The target was an AlpA family phage regulatory protein from Pseudohongiella sp., possibly a single domain of it. Its site combined a helical surface with neighbouring strands and loops.

Target sequence: MNQSTPIHLLRMPDVTKRMGVSKATIYNMINEGTFPPPVKLGERTSVFPEHEVAKLQTAIIAGASNEEVKQIVISIQETRKFGH

Starting minibinder, 82 residues: MSLEELLREELLKFFKEEGVKVLNIASFVEDGDYNILVALDDDDSELIIGPDGSSEVDSNLPESIKEKMKEKALEIIEEYEQ

Computed backbone of the complex, before any changes:
């Protein structure tokens, strides 16, 4: 049996709303390796997979350390290479 | 200081001197390419610099500014990598 979950793609305004932080803070987190970089959908369209944002939210709510969040981001980026 | 911090600081200074309002700059390496993200108020710009020094800019910025930002970013990377 094949099961698949719809992939939802978020724009930056949705990400800032979901995370409760500013766009500048998201960029800081990308620089620190605590947030995955955007996926480019073509010219000037950058998106963030919703399931990745949700995974980070869940970990942060559970009290994940910065190092644990960094490892989650690394895992996310590895999954991007092989998940599709 | 890291290359990412240097890129952010120097490019923010560059854009300020050019009169371009930039909220923040982020950078990361993917598949050997330097990816530089520039957060503008209503749009985002992306600069990609390959390991051979080639560059591409995906931006609504004026062409003269795009050329200058590519040159500036390459200078920063070259000096840091020495």
């Amino acid at each position: 049996m094949n099961q698949s979950t719809p992939i939802h793609l978020l724009r930056m305004p949705d990400v800032t709303k979901r995370m409760g932080v500013s766009k500048a803070t998201i960029y800081n987190m990308i620089n620190e390796g605590t947030f995955p970089p955007p996926v480019k959908l073509g010219e000037r369209t950058s998106v963030f997979p919703e399931h990745e944002v949700a995974k980070l939210q869940t970990a942060i709510i559970a009290g994940a350390s910065n190092e644990e969040v960094k490892q989650i981001v690394i895992s996310i980026q590895e999954t991007r290479k092989f998940g599709h | 200081m890291s290359l990412e911090e240097l890129l952010r600081e120097e490019l923010l200074k560059f854009f300020k001197e050019e009169g371009v309002k930039v909220l923040n700059i982020a950078s990361f390496v993917e598949d050997g390419d330097y990816n530089i993200l520039v957060a503008l108020d209503d749009d985002d710009s992306e600069l990609i610099i390959g390991p051979d020094g080639s560059s591409e800019v995906d931006s609504n910025l004026p062409e003269s500014i795009k050329e200058k930002m590519k040159e500036k970013a390459l200078e920063i990377i070259e000096e840091y990598e020495q």

The helical part of the site included target Lys23, Ala24, Tyr27, Asn28, Ile30 and Asn31, while Pro37 to Ser46 formed the strands and loops. All structures and effects came from computational predictions rather than measurements. Each variant was compared with the parent sequence, the best design up to that point.

The F28W variant was predicted to gain affinity. On the binder's first strand, Phe28 had rested against target Pro37, whereas Trp28 also reached Ile30 and Pro38. The larger ring probably covered this nonpolar patch more fully. The edit entered the parent sequence.

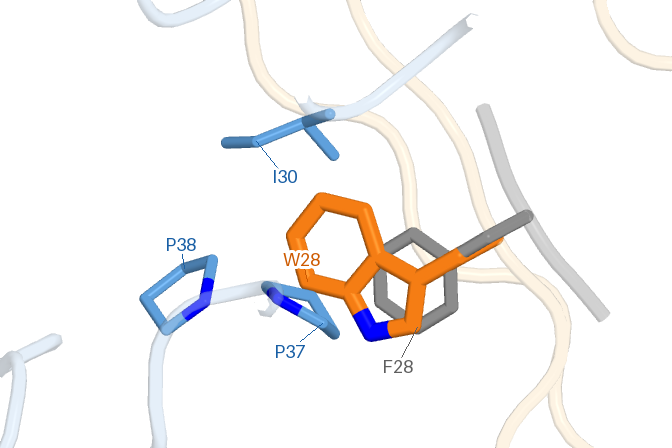
F28W beside target Ile30, Pro37 and Pro38, with the old side chain gray, the new one orange and target residues blue. These views use one predicted model apiece and draw its polar contacts as dashes; the text counts only contacts that most of the models share.

When D58N was introduced, predicted affinity fell. Asp58, on the fourth strand, had formed a salt bridge with target Arg44. Neutral Asn58 lost it and hydrogen-bonded to the backbone of target Glu43. New packing of binder Glu46 and Ile48 against target Lys40 apparently did not compensate, and Asp58 was retained.

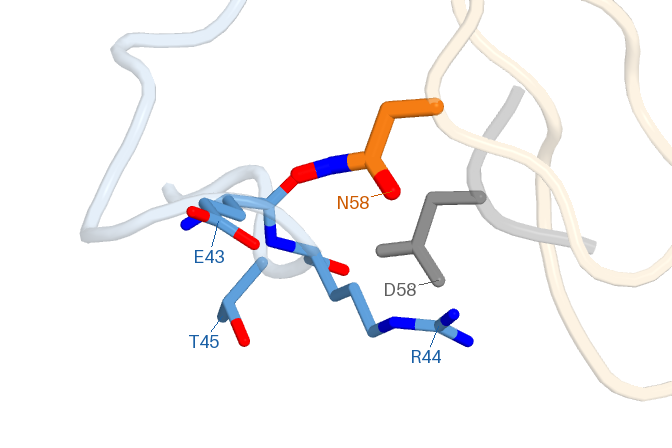
D58N with target Glu43, Arg44 and Thr45.

Modelled binding after A26F was greatly reduced, and no reliable complex emerged. Ala26, on the first strand, had nestled against target Tyr27 and Ile30, where there was probably too little room for a phenyl ring. The edit was discarded.

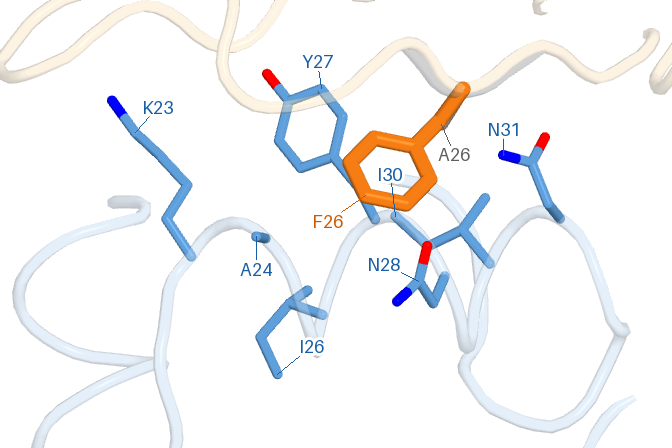
A26F laid onto the parent pose, with target residues including Tyr27, Ile30 and Asn31.

The I25H variant suffered a large predicted loss of affinity and was dropped. Ile25, also on the first strand, had hydrogen-bonded to target Asn31 through its backbone, which histidine could in principle do too. The contacts therefore did not explain why the variant could not be placed with confidence.

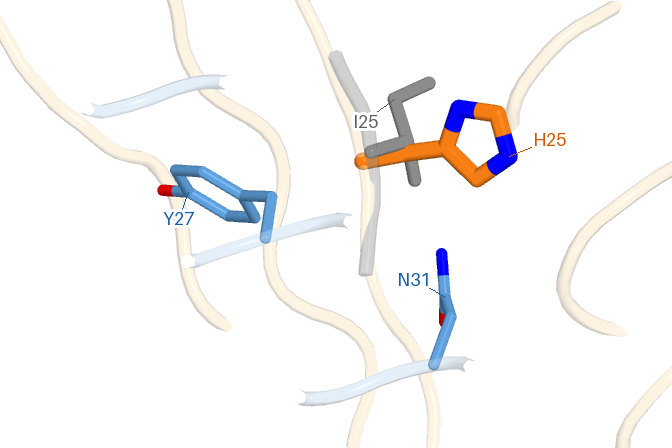
I25H with target Tyr27 and Asn31.

With A39H, expected affinity fell sharply and the binding mode became uncertain. Ala39, on the second strand, had lain against target Lys23 and Tyr27. An imidazole ring may have been too bulky for so close an approach, and alanine was kept.

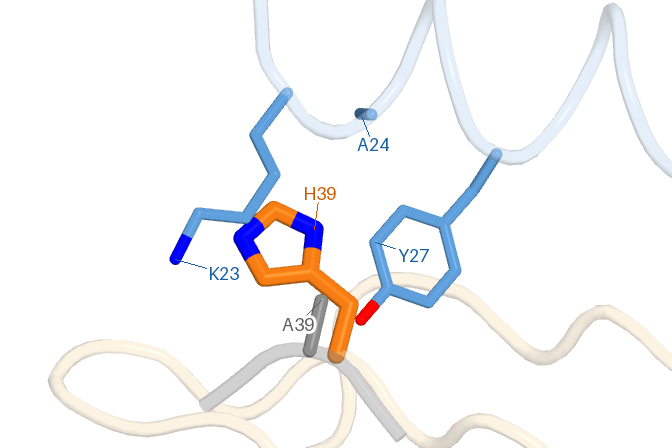
A39H with target Lys23, Ala24 and Tyr27.

Predicted binding after S27A improved. This first-strand position kept its backbone hydrogen bond to target Asn31, and binder Ala39 gained a backbone hydrogen bond to target Tyr27. The serine hydroxyl had made no target contact, so its removal may have helped indirectly, by letting the sheet settle. The edit was carried forward.

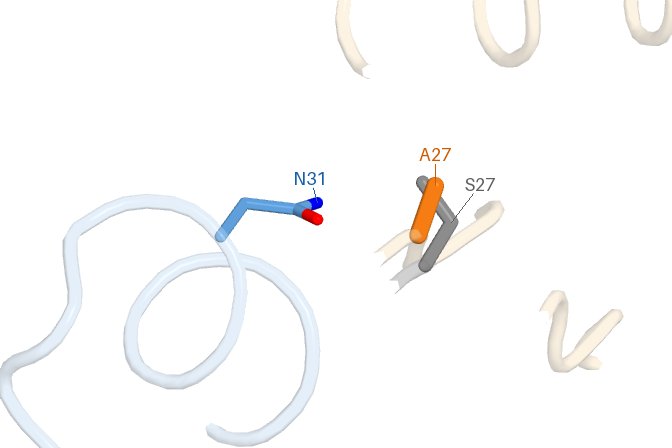
S27A with target Asn31.

The N24Q/L37K/D58R/S59W variant was predicted to lose much of its affinity and gave no dependable pose. Binder Asn24 had hydrogen-bonded to target Asn28 and the Ala24 backbone, Leu37 had packed against target Tyr27 and Pro38, and Ser59 had only grazed target Arg44. Asp58 had by now paired with both target Lys40 and Arg44, so arginine there could have been repelled. No single edit could be blamed, and none was kept.

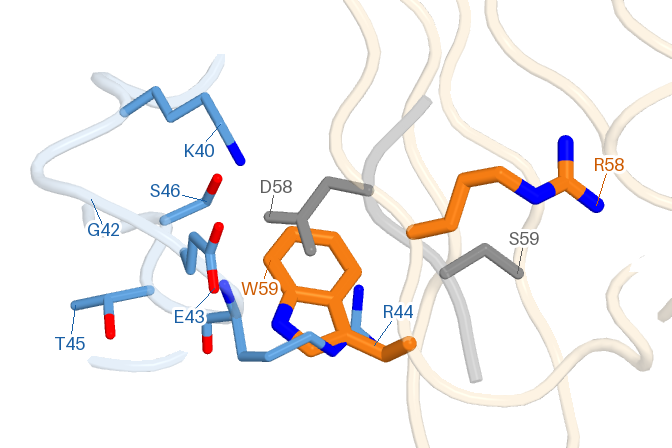
D58R and S59W laid onto the parent pose, with target residues including Lys40, Glu43 and Arg44.

When I48T was made, predicted affinity declined. Ile48, on the third strand, had only brushed target Lys40, and Thr48 made no lasting target contact. The smaller, more polar residue may have weakened packing within the binder, although the contacts said little. Ile48 stayed.

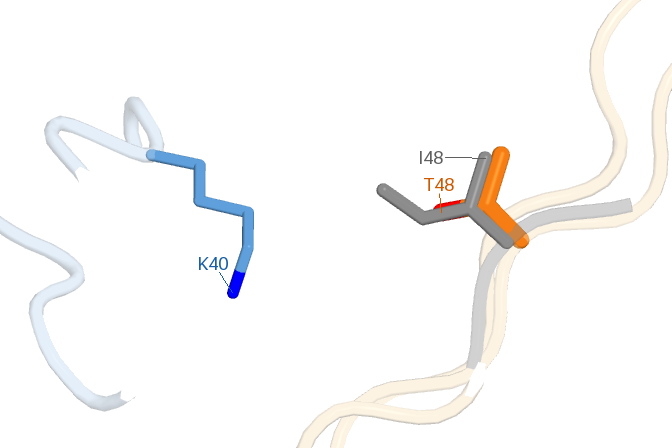
I48T with target Lys40.

Computed binding after the reversion W28F was greatly reduced, with no trustworthy pose. Losing the indole's coverage of target Ile30, Pro37 and Pro38 fitted the direction of the change. It did not explain the size, since the starting design, differing only by Ser27, had been placed on the target with Phe28. Trp28 was retained.

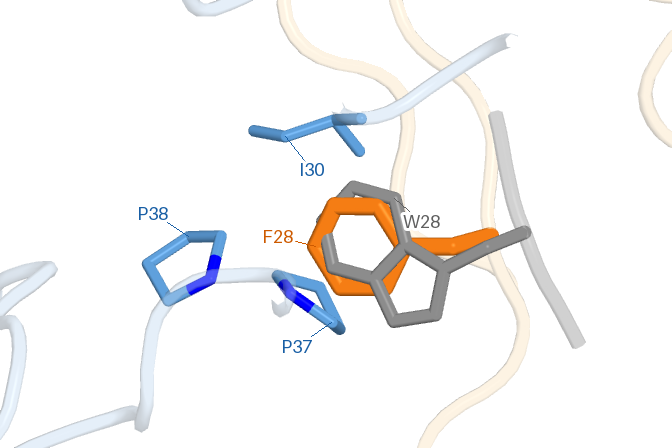
W28F with target Ile30, Pro37 and Pro38.

The A26Q/D44G/S45R/S59Q variant lost substantial predicted affinity and could not be positioned reliably. Glutamine may have crowded target Tyr27 and Ile30, as suspected for Phe26. Glycine removed the third-strand carboxylate that had paired with target Lys23 and hydrogen-bonded to Tyr27. Binder Ser45 and Ser59 had made only glancing contact with target Arg44. These effects were not separable, and the set was rejected.

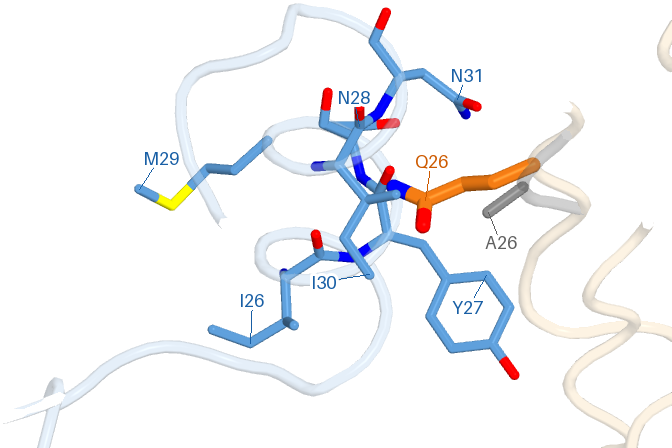
A26Q laid onto the parent pose, with target residues including Tyr27, Ile30 and Asn31.

With L37M, modelled affinity rose. On the second strand, Met37 packed against target Tyr27 and Pro38 just as leucine had. The contacts did not distinguish them, though the flexible, unbranched methionine may have fitted the rings more closely. The edit joined the parent sequence.

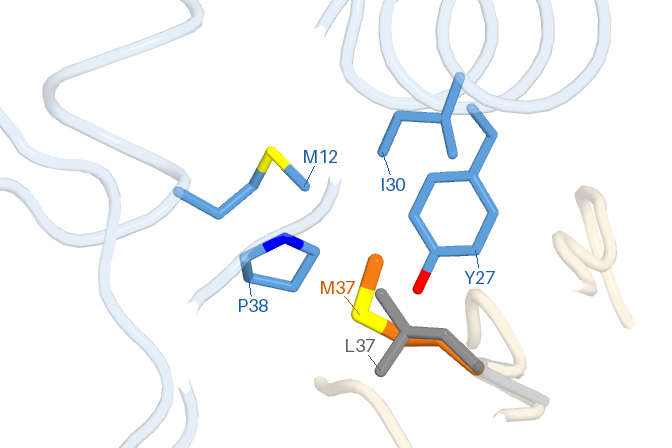
L37M with target Met12, Tyr27, Ile30 and Pro38.

Predicted binding after N24H/D31R/A39P/E46A was much weaker, and no credible complex was obtained. The edits replaced the amide that bonded to target Ala24 and Asn28, put a positive charge near target Lys81, and removed Glu46's links to target Lys40 and Ser46. Proline could also have distorted the second strand where Ala39 met target Tyr27. Their separate contributions were unknown, and none was adopted.

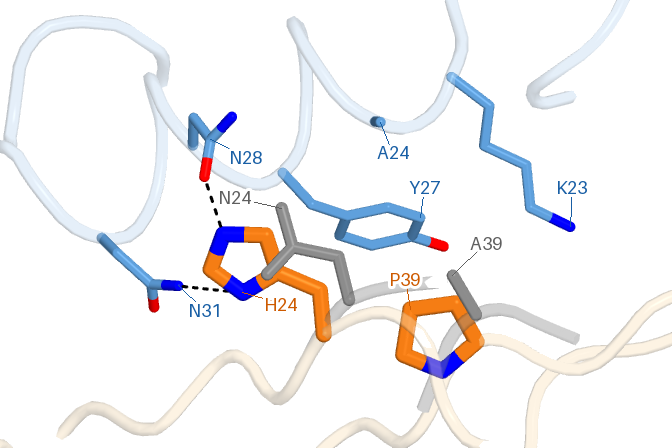
N24H and A39P with target Lys23, Ala24, Tyr27, Asn28 and Asn31.

The W28Y/E30R/D31E/D58Y variant showed a large predicted loss of affinity. Tyr28 kept the target prolines but lost Ile30, and Tyr58 packed against target Glu43 and Arg44 without aspartate's salt bridges or hydrogen bonds. Arg30 skimmed target Pro38 to Lys40, while Glu31 made no stable contact. Binder Arg8 also lost its bond to target Asn31, and binder Asp43 its links to Lys23 and Arg44. The weakened polar network was a plausible cause, and the parent sequence stood.

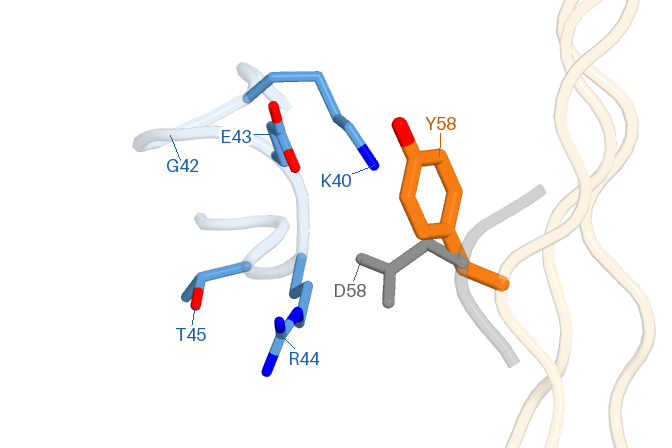
D58Y with target residues including Lys40, Glu43 and Arg44.

When E46W was introduced alone, predicted affinity held about level. Glu46, on the third strand, had formed a salt bridge with target Lys40 and a hydrogen bond to Ser46. Trp46 instead packed across target Pro38, Val39, Lys40 and Ser46, and the backbone bond from binder Ala39 to target Tyr27 disappeared. Added packing seemed to balance the lost polar bonds, and the parent sequence was unchanged.

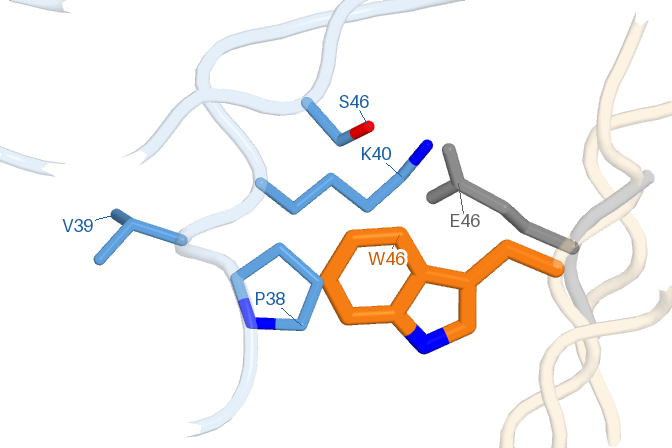
E46W with target Pro38, Val39, Lys40 and Ser46.

Modelled binding after R8I/E30R/E46W/V57L improved. Trp46 packed as before, and the Ala39 backbone bond was again lost. In the first helix, Ile8 gave up arginine's hydrogen bond to target Asn31 and only grazed it. Arg30 lay near the like-charged target Arg80, and Leu57, like valine, made no persistent target contact. Because E46W alone had been neutral, the gain presumably needed at least one other edit, but the contacts did not show which. All four were carried forward.

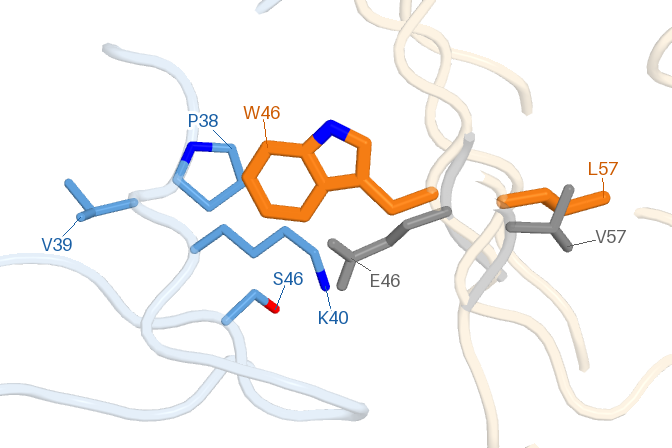
E46W and V57L with target Pro38, Val39, Lys40 and Ser46.

The D58E variant was predicted to lose affinity. Glu58 kept the salt bridge to target Lys40 and a hydrogen bond to the Arg44 backbone, but lost the Arg44 salt bridge and the bond made by its own backbone. Binder Asp44 also lost its backbone bond to target Arg44, while binder Glu56 gained a salt bridge to Lys40. Since the charge was conserved, the extra methylene probably spoiled the geometry. Asp58 was retained.

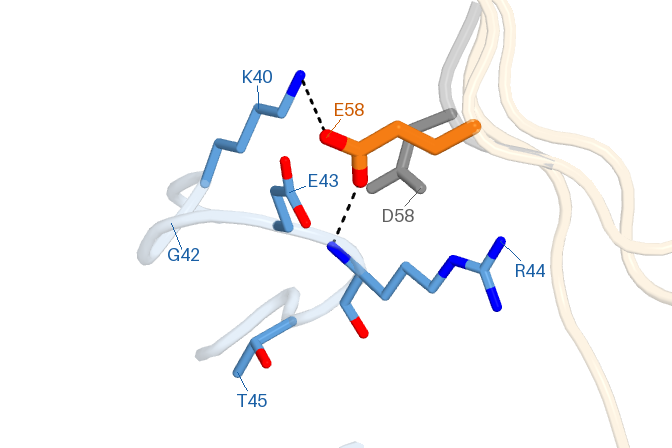
D58E with target residues including Lys40, Glu43 and Arg44.

The best design overall carried R8I/S27A/F28W/E30R/L37M/E46W/V57L. It had a confidently modelled interface and was predicted to bind far better than the starting design.

Final sequence: MSLEELLIEELLKFFKEEGVKVLNIAAWVRDGDYNIMVALDDDDSWLIIGPDGSSELDSNLPESIKEKMKEKALEIIEEYEQ

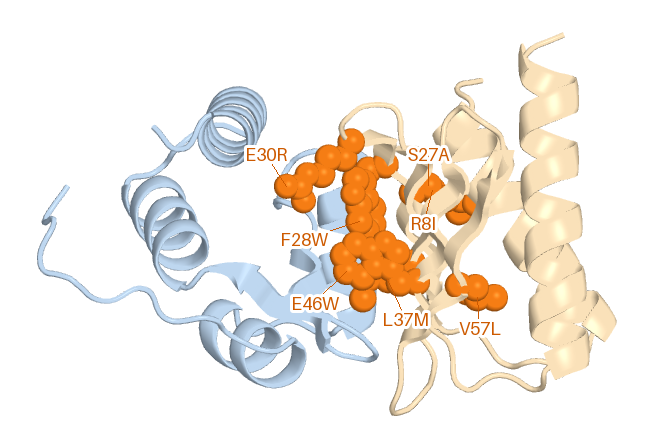
The final complex, with the target pale blue, the binder pale orange and side chains that differ from the start as orange spheres.

The predictions favored a binder sheet lying close to the target helix around Tyr27. Alanine suited binder positions 26 and 39, where bulky replacements fared badly, and also position 27. Larger nonpolar residues were preferred alongside: Trp28 over target Pro37 and Pro38, and Met37 against target Tyr27 and Pro38. Position 46 accepted either glutamate or tryptophan beside target Lys40.

Around this centre, the favored designs met the target's basic residues with aspartates. Binder Asp58 engaged Lys40 and Arg44, and both removing its charge and lengthening it lowered predicted affinity. Binder Asp44 paired with target Lys23, Asp43 with Arg44, and Asn24 hydrogen-bonded to target Ala24 and Asn28, although none of these was tested alone. The predictions also argued against shrinking Trp28 or making Ile25 or Ile48 polar, even though those isoleucine side chains scarcely met the target.